User: I have a 79-residue minibinder and its target, a DinB family protein from an Armatimonadota bacterium.

The target sequence is: MSVSSATLAQMVRNSAGALGKAASGLGEHFAWRPLDKGRSAHDQVLEVAGLYLVTKQLIETGELPPLDRSAHLTAMAEFDTPEKALKQLTDAADLLGIAVEVAPTERLQKVVALPFGPGMEKTIAEVVLMAYWNTVYHEGQVNYIQTLNA

The starting design is: MSFEELLEELSAAIGDAERGREVLKQMLQYIKENESGEDAEYYIKYIERLLALDVELSPVYLRDALKSLTGYYERVIKQ

A model of the two together, with the target as the first chain:
């Protein structure tokens, strides 16, 4: 049994929705940084949105885009309210979902080398699953931020 | 009208969802008439999905379309 592209796209959209709901629930603590060092929900939401757009670009071209070291800071400055940041998350998830749904199967099965260490060859479909996993990871951190401010 | 000129029109239409929709329709027609192959099939479906969205084509969607279609122009159409 294999996961269809439609199911994969829905997993991205649904997990982005869950992260967004958790981050929205923080209210005034949306930009609060644990111990003044940790990453706020604001940081994490926009990092996830950025990952979605990088993954979309990978689908489109078949190659990882060059690292853009300023992308996160630019996004933080542009999407500088909870409403803007959460909308960016939702929209980026939908854009990735569209790319997954319209990409030919052969593109999703293409193997790419990830820059995260030796032996990190993944199909593009697996990279989409990693973006899904990353979203769930950040939801867990945001839920813990909520606990710290309860 | 050339694809490059359509990209300029799309850029000018950011923030104007109706104008952006009309430009995307023209870009879709251009690709169908002038391009072929796997990339053309992808971008045809991509634009069709954007045009089929129930939500307004906000600046986020239009900026993404501009970035994606500029990349397509540079990699494939211009070549």
């Amino acid at each position: 049994m294999s996961v269809s592209s439609a199911t994969l796209a829905q997993m991205v959209r649904n997990s982005a929705g869950a992260l967004g709901k958790a981050a929205s629930g923080l209210g005034e603590h949306f930009a609060w940084r644990p111990l003044d060092k940790g990453r706020s929900a604001h940081d994490q939401v926009l990092e996830v949105a950025g990952l979605y757009l990088v993954t979309k670009q990978l689908i489109e071209t078949g190659e990882l885009p060059p690292l853009d070291r300023s992308a996160h800071l630019t996004a933080m400055a542009e999407f500088d309210t909870p409403e803007k940041a959460l909308k960016q998350l939702t929209d980026a998830a939908d854009l990735l979902g569209i790319a997954v749904e319209v990409a030919p199967t052969e593109r999703l099965q293409k193997v790419v080398a990830l820059p995260f260490g030796p032996g990190m060859e993944k199909t593009i479909a697996e990279v989409v699953l990693m973006a899904y996993w990353n979203t769930v990871y950040h939801e867990g951190q945001v839920n813990y931020i909520q606990t710290l401010n309860a | 009208m050339s694809f490059e000129e359509l990209l300029e029109e799309l850029s000018a239409a950011i923030g104007d969802a109706e104008r952006g929709r009309e430009v995307l329709k023209q870009m879709l027609q251009y690709i169908k008439e002038n391009e072929s192959g796997e990339d053309a099939e992808y971008y045809i479906k991509y634009i069709e999905r954007l045009l089929a969205l129930d939500v307004e084509l906000s600046p986020v969607y239009l900026r993404d379309a501009l970035k994606s279609l500029t990349g397509y122009y540079e990699r494939v159409i211009k070549q």

How does the binder sit?

Reply: The structures and binding changes here are all computed predictions, not measurements. The binder meets a mostly helical surface with its third and fourth helices.

On helix 3, Tyr42 lies against the target's Glu60, Val102 and Ala103, and Lys45 against its Val102. Arg49 rests on the target's Ile98 and forms a salt bridge with its Glu101, close to its like-charged Arg13. The binder's Glu38 reaches the target's Pro104 and Arg107.

On helix 4, Val60 and Tyr61 cover the target's Asp91, with Tyr61 also meeting its Asp94 and Leu95. The binder's Arg63 and Asp64 form salt bridges with the target's Glu78 and Lys56, respectively. Further along, Ser68 hydrogen-bonds to the target's Lys56 and Glu60, and Arg75 leans on its Thr61.

User: With Y61I, would the binder hold the target more firmly?

Reply: Yes, more firmly, according to the prediction. Isoleucine gives up the tyrosine's hydrogen bond to the target's Asp94 but still packs against its Asp91 and Leu95. Meanwhile, the binder's Tyr46 and Leu53 gain contact with the target's Ile98. The smaller side chain may let the neighboring surfaces settle together. This mutant becomes the current lead, and Ile61 carries forward.

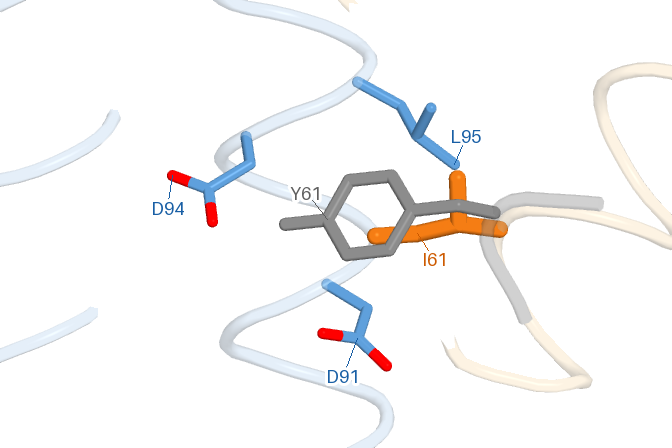
Y61I beside the target's Asp91, Asp94 and Leu95, with the old side chain in gray, the new one in orange and target residues in blue. Each close-up shows one of several predicted models, with close polar atoms joined by dashes; the discussion ignores those that don't recur across predictions.

User: Tighter or looser binding after D64Q?

Reply: Neither, really, in the prediction. Asp64 pairs with the target's Lys56 and packs on its Leu95. Glutamine loses Lys56, keeps Leu95 and reaches the target's Leu53. The binder's Arg49 also moves away from the target's Arg13 and gains its Val102. These changes may offset the lost salt bridge, or the bridge may contribute little. Asp64 stays.

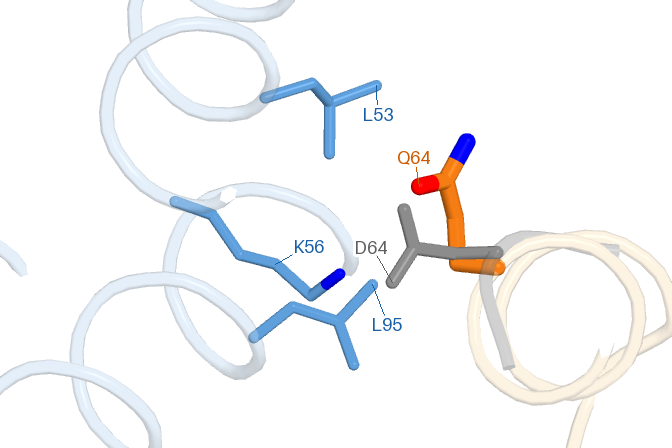
D64Q with the target's Leu53, Lys56 and Leu95.

User: Does R63Y help, hurt or make no difference?

Reply: It hurts predicted binding. Arg63 forms a salt bridge with the target's Glu78, whereas tyrosine finds no stable partner on the target. A bulky ring may be a poor match for this spot, though the contacts alone cannot say whether the ring or the lost charge is responsible. Arg63 stays.

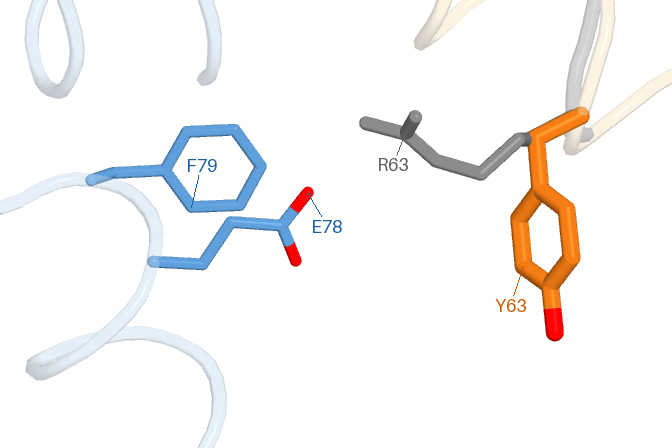
R63Y near the target's Glu78 and Phe79.

User: How does Y46L, on helix 3, rank against the current lead?

Reply: Level with it in predicted binding. Tyr46 rests against the target's Lys56 and Ile98, while the shorter leucine only grazes its Glu60, Ile98 and Val102. The binder's Tyr42 picks up a hydrogen bond to the target's Glu60, which may make up for the lighter packing. The swap is not kept.

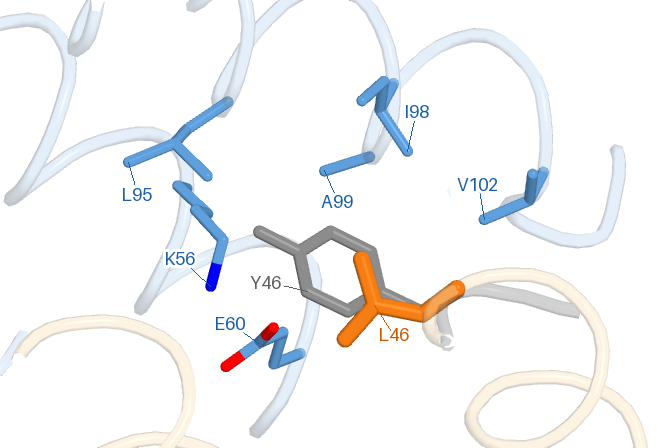
Y46L among the target's Lys56, Glu60, Leu95, Ile98, Ala99 and Val102.

User: Is R49Y an improvement?

Reply: No, it is a large predicted regression. Tyrosine packs against the target's Ile98, Glu101 and Val102 and removes the like-charge encounter with its Arg13, but it cannot form arginine's salt bridge to Glu101. That pairing, or the flexibility of the arginine chain, seems to be worth more than the added packing. Arg49 stays.

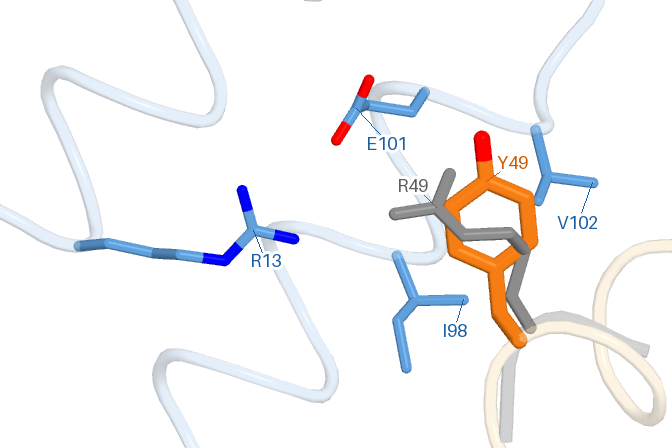
R49Y with the target's Arg13, Ile98, Glu101 and Val102.

User: Would Y42V give a firmer grip?

Reply: No, the predicted grip is about the same. The tyrosine spans the target's Glu60, Val102 and Ala103, while valine meets only its Pro104. The binder's Tyr46 also loses the target's Lys56, and Arg49 moves clear of the target's Arg13. The contacts do not readily explain why so much lost packing costs so little. Tyr42 stays.

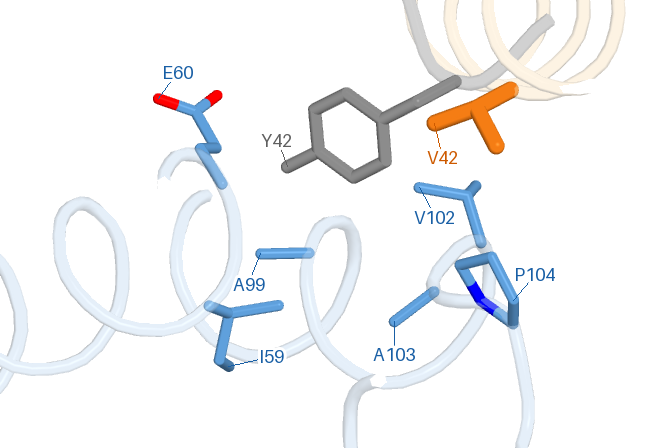
Y42V beside the target's Ile59, Glu60, Ala99, Val102, Ala103 and Pro104.

User: Is binding tighter or looser with I61F?

Reply: Looser, as modelled. Phenylalanine keeps the isoleucine's contacts with the target's Asp91 and Leu95 and adds its Asp94, so touching more of the target is no guarantee of a gain. Both tyrosine and phenylalanine trail isoleucine here, which suggests that a compact aliphatic side chain fits better than a ring. Ile61 stays.

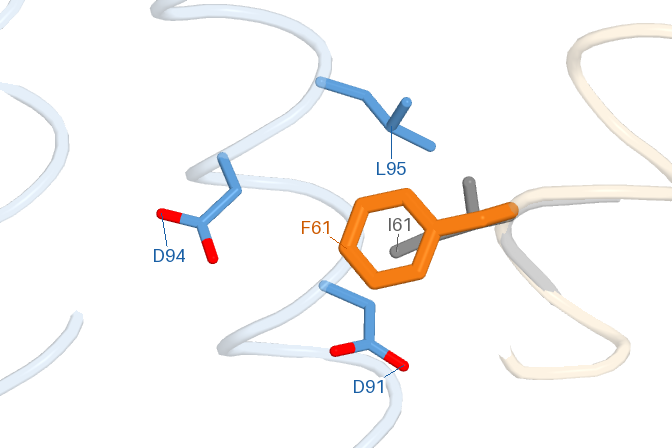
I61F against the target's Asp91, Asp94 and Leu95.

User: How would you rate R75S: helpful, harmful or neutral?

Reply: Neutral, by the prediction. In the current lead, Arg75 only brushes the target's Glu60 and Thr61, and serine is too short to keep any lasting contact. The binder's Tyr42 gains a hydrogen bond to the target's Glu60. Arg75 sits at the rim of the interface and probably has little to lose. The swap is not adopted.

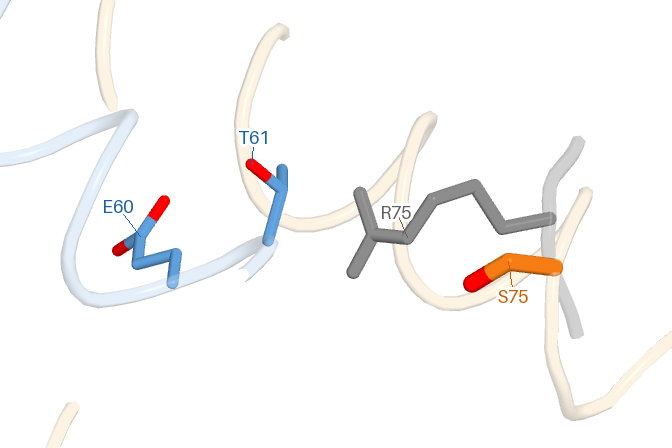
R75S near the target's Glu60 and Thr61.

User: Where does Y46F stand relative to the current lead?

Reply: Above it in predicted binding. Tyr46 contacts the target's Lys56 and Ile98, and phenylalanine keeps both while adding its Leu95, Ala99 and Val102. The binder's Tyr42 also gains a hydrogen bond to the target's Glu60 and packs against its Ala99. This patch is largely hydrophobic, so it plausibly favors a side chain that can reach in without bringing a polar hydroxyl. The mutant becomes the current lead, carrying both Ile61 and Phe46.

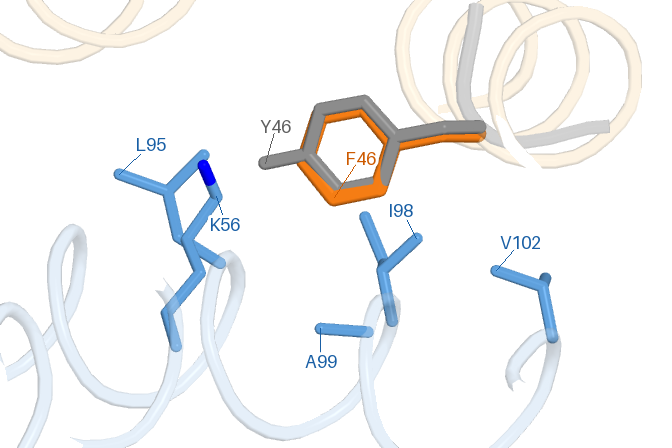
Y46F among the target's Lys56, Leu95, Ile98, Ala99 and Val102.

User: Does R75N improve binding?

Reply: No, predicted binding is neither better nor worse. Arg75 leans on the target's Thr61 in this lead, and asparagine has no consistent contact with the target. As with serine, giving up this peripheral touch appears to cost little. Arg75 stays.

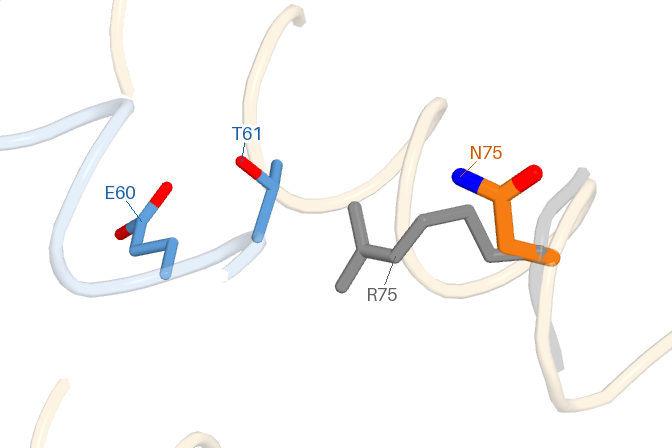
R75N near the target's Glu60 and Thr61.

User: Would the binder hold on more firmly with D64N?

Reply: No, it is expected to hold about as firmly as before. Asparagine is close to aspartate in shape and preserves the packing against the target's Lys56 and Leu95, with a hydrogen bond to Lys56 replacing the salt bridge. Together with the glutamine mutant, this suggests the position does not need a negative charge. Asp64 stays.

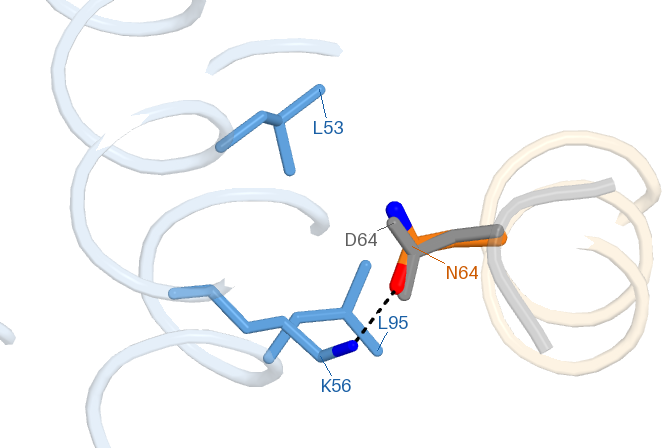
D64N with the target's Leu53, Lys56 and Leu95.

User: Does R49W tighten or loosen binding?

Reply: It loosens it, in the prediction. Like tyrosine, tryptophan lies against the target's Ile98, Glu101 and Val102 but forfeits the salt bridge to Glu101. The binder's Tyr42 also loses its hydrogen bond to the target's Glu60 and its contact with the target's Ala99. Both aromatic swaps point to a preference for a flexible, positive side chain, even with the target's Arg13 nearby. Arg49 stays.

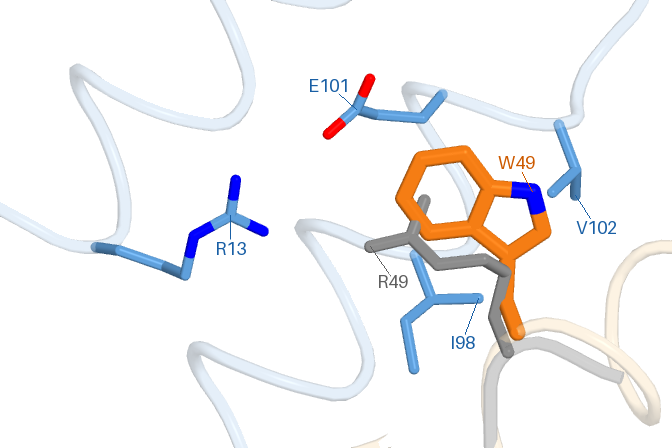
R49W with the target's Arg13, Ile98, Glu101 and Val102.

User: Is K45R a help, a hindrance or neutral?

Reply: Neutral for predicted binding. Arginine keeps the lysine's charge and its packing against the target's Val102, and adds a hydrogen bond to that residue's backbone. However, the binder's Tyr42 loses its hydrogen bond to the target's Glu60, so the changes may cancel. Lys45 stays.

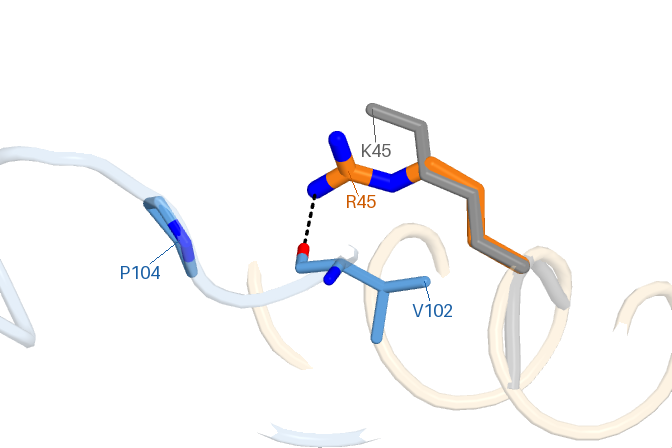
K45R beside the target's Val102 and Pro104.

User: How does L50Y, also on helix 3, compare with the current lead?

Reply: It ranks far below it in predicted binding. Leu50 only skims the target's Leu95 and Ile98. Tyrosine presses against both, while the binder's Leu53 loses its contact with the target's Ile98. The larger, more polar side chain may crowd a junction that already fits, so a light contact need not mean there is room to fill. Leu50 stays.

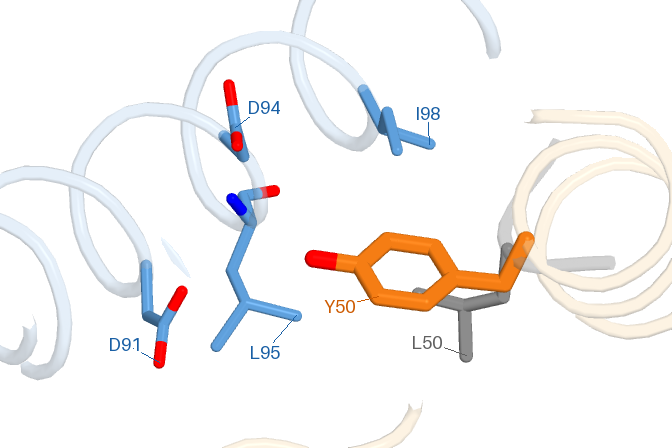
L50Y with the target's Asp91, Asp94, Leu95 and Ile98.

User: Does R63E represent an improvement?

Reply: No, it is predicted to be neither better nor worse. The salt bridge to the target's Glu78 gives way to two negative charges close together, and the binder's Tyr42 loses its hydrogen bond to the target's Glu60. The contacts do not explain this tolerance. It does suggest that the setback with tyrosine at this position comes from something other than the missing salt bridge. Arg63 stays.

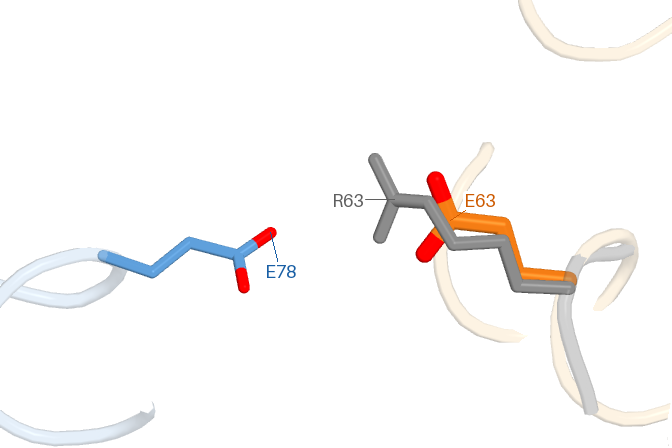
R63E near the target's Glu78.

User: Would Y42I make the hold any firmer?

Reply: No, the predicted hold is far weaker. Tyr42 hydrogen-bonds to the target's Glu60 and packs against it along with Ala99, Val102 and Ala103, whereas isoleucine meets only the target's Pro104. The binder's Phe46 also loses the target's Ala99 and Val102, and a new salt bridge from the binder's Glu38 to the target's Arg107 does not make up the loss.

Valine is tolerated here in the earlier lead, which has Tyr46. Tyr42 may therefore matter more once it packs alongside Phe46, although the two mutants differ in both swap and background. Tyr42 stays.

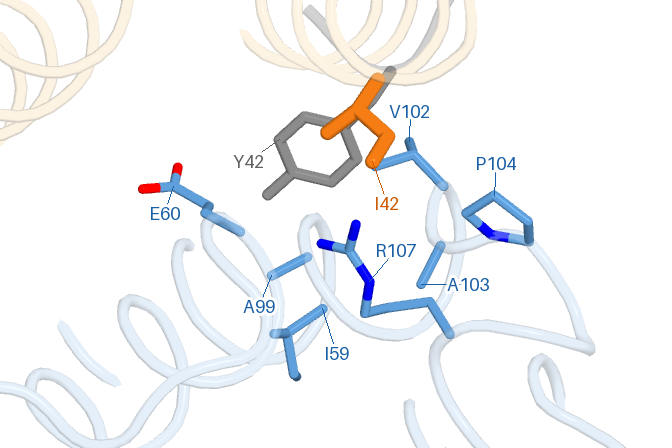
Y42I with the target's Ile59, Glu60, Ala99, Val102, Ala103, Pro104 and Arg107.

User: Tighter or looser after F46M?

Reply: Neither, as computed. Phe46 nestles among the target's Lys56, Leu95, Ile98, Ala99 and Val102, while methionine makes only glancing contact with its Lys56, Glu60, Ile98 and Val102. The contacts do not account for the even result. A long nonpolar side chain may be enough here, with or without a ring. Phe46 stays.

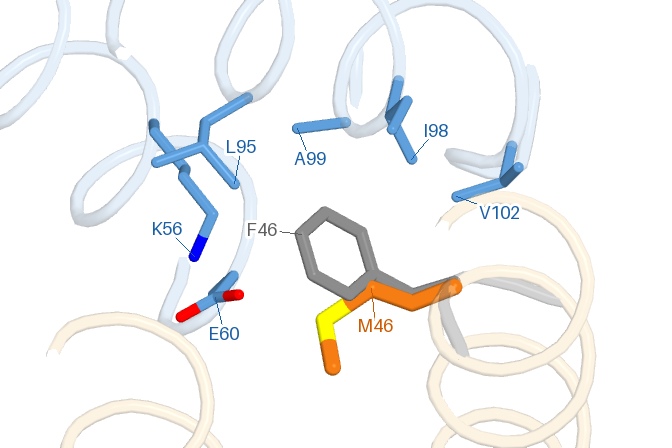
F46M among the target's Lys56, Glu60, Leu95, Ile98, Ala99 and Val102.

User: Does R75K help, hurt or leave things unchanged?

Reply: It leaves predicted binding about unchanged. Lysine keeps the positive charge but only just reaches the target's Thr61, where arginine rests against it. Serine, asparagine and lysine all match arginine, so this position seems to contribute little. Arg75 stays.

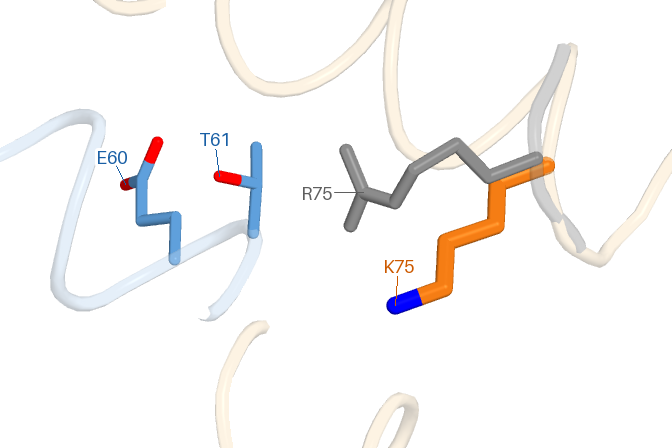
R75K near the target's Glu60 and Thr61.

User: Which design is best overall, and what does this target want from a binder?

Reply: The best design carries Y61I and Y46F. Its predicted binding is far better than that of the starting design, and its interface is modelled with confidence.

Its sequence is: MSFEELLEELSAAIGDAERGREVLKQMLQYIKENESGEDAEYYIKFIERLLALDVELSPVILRDALKSLTGYYERVIKQ

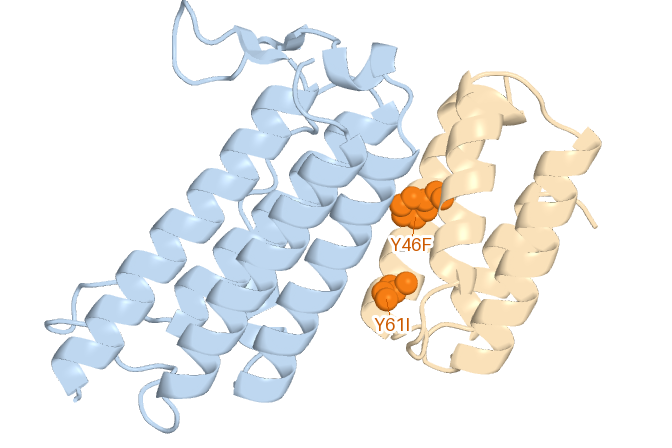
The whole final complex, with the target in pale blue, the binder in pale orange and the side chains changed from the start as orange spheres.

The predictions favor well-fitted nonpolar packing on the target's Leu95, Ile98, Ala99 and Val102. On the binder, that means phenylalanine or methionine at 46, leucine at 50 and a compact isoleucine at 61, beside the target's Asp91. Around that core they favor Tyr42, which reaches the target's Glu60 and appears to support Phe46, and Arg49, which pairs with the target's Glu101.

The other tested positions are more forgiving. The binder accepts lysine or arginine at 45, either charge at 63, aspartate or a neutral amide at 64, and various polar side chains at 75. The predictions argue against aromatic rings at 49 and 61, tyrosine at 50 or 63, and isoleucine at 42 alongside Phe46, even where a swap adds contact with the target.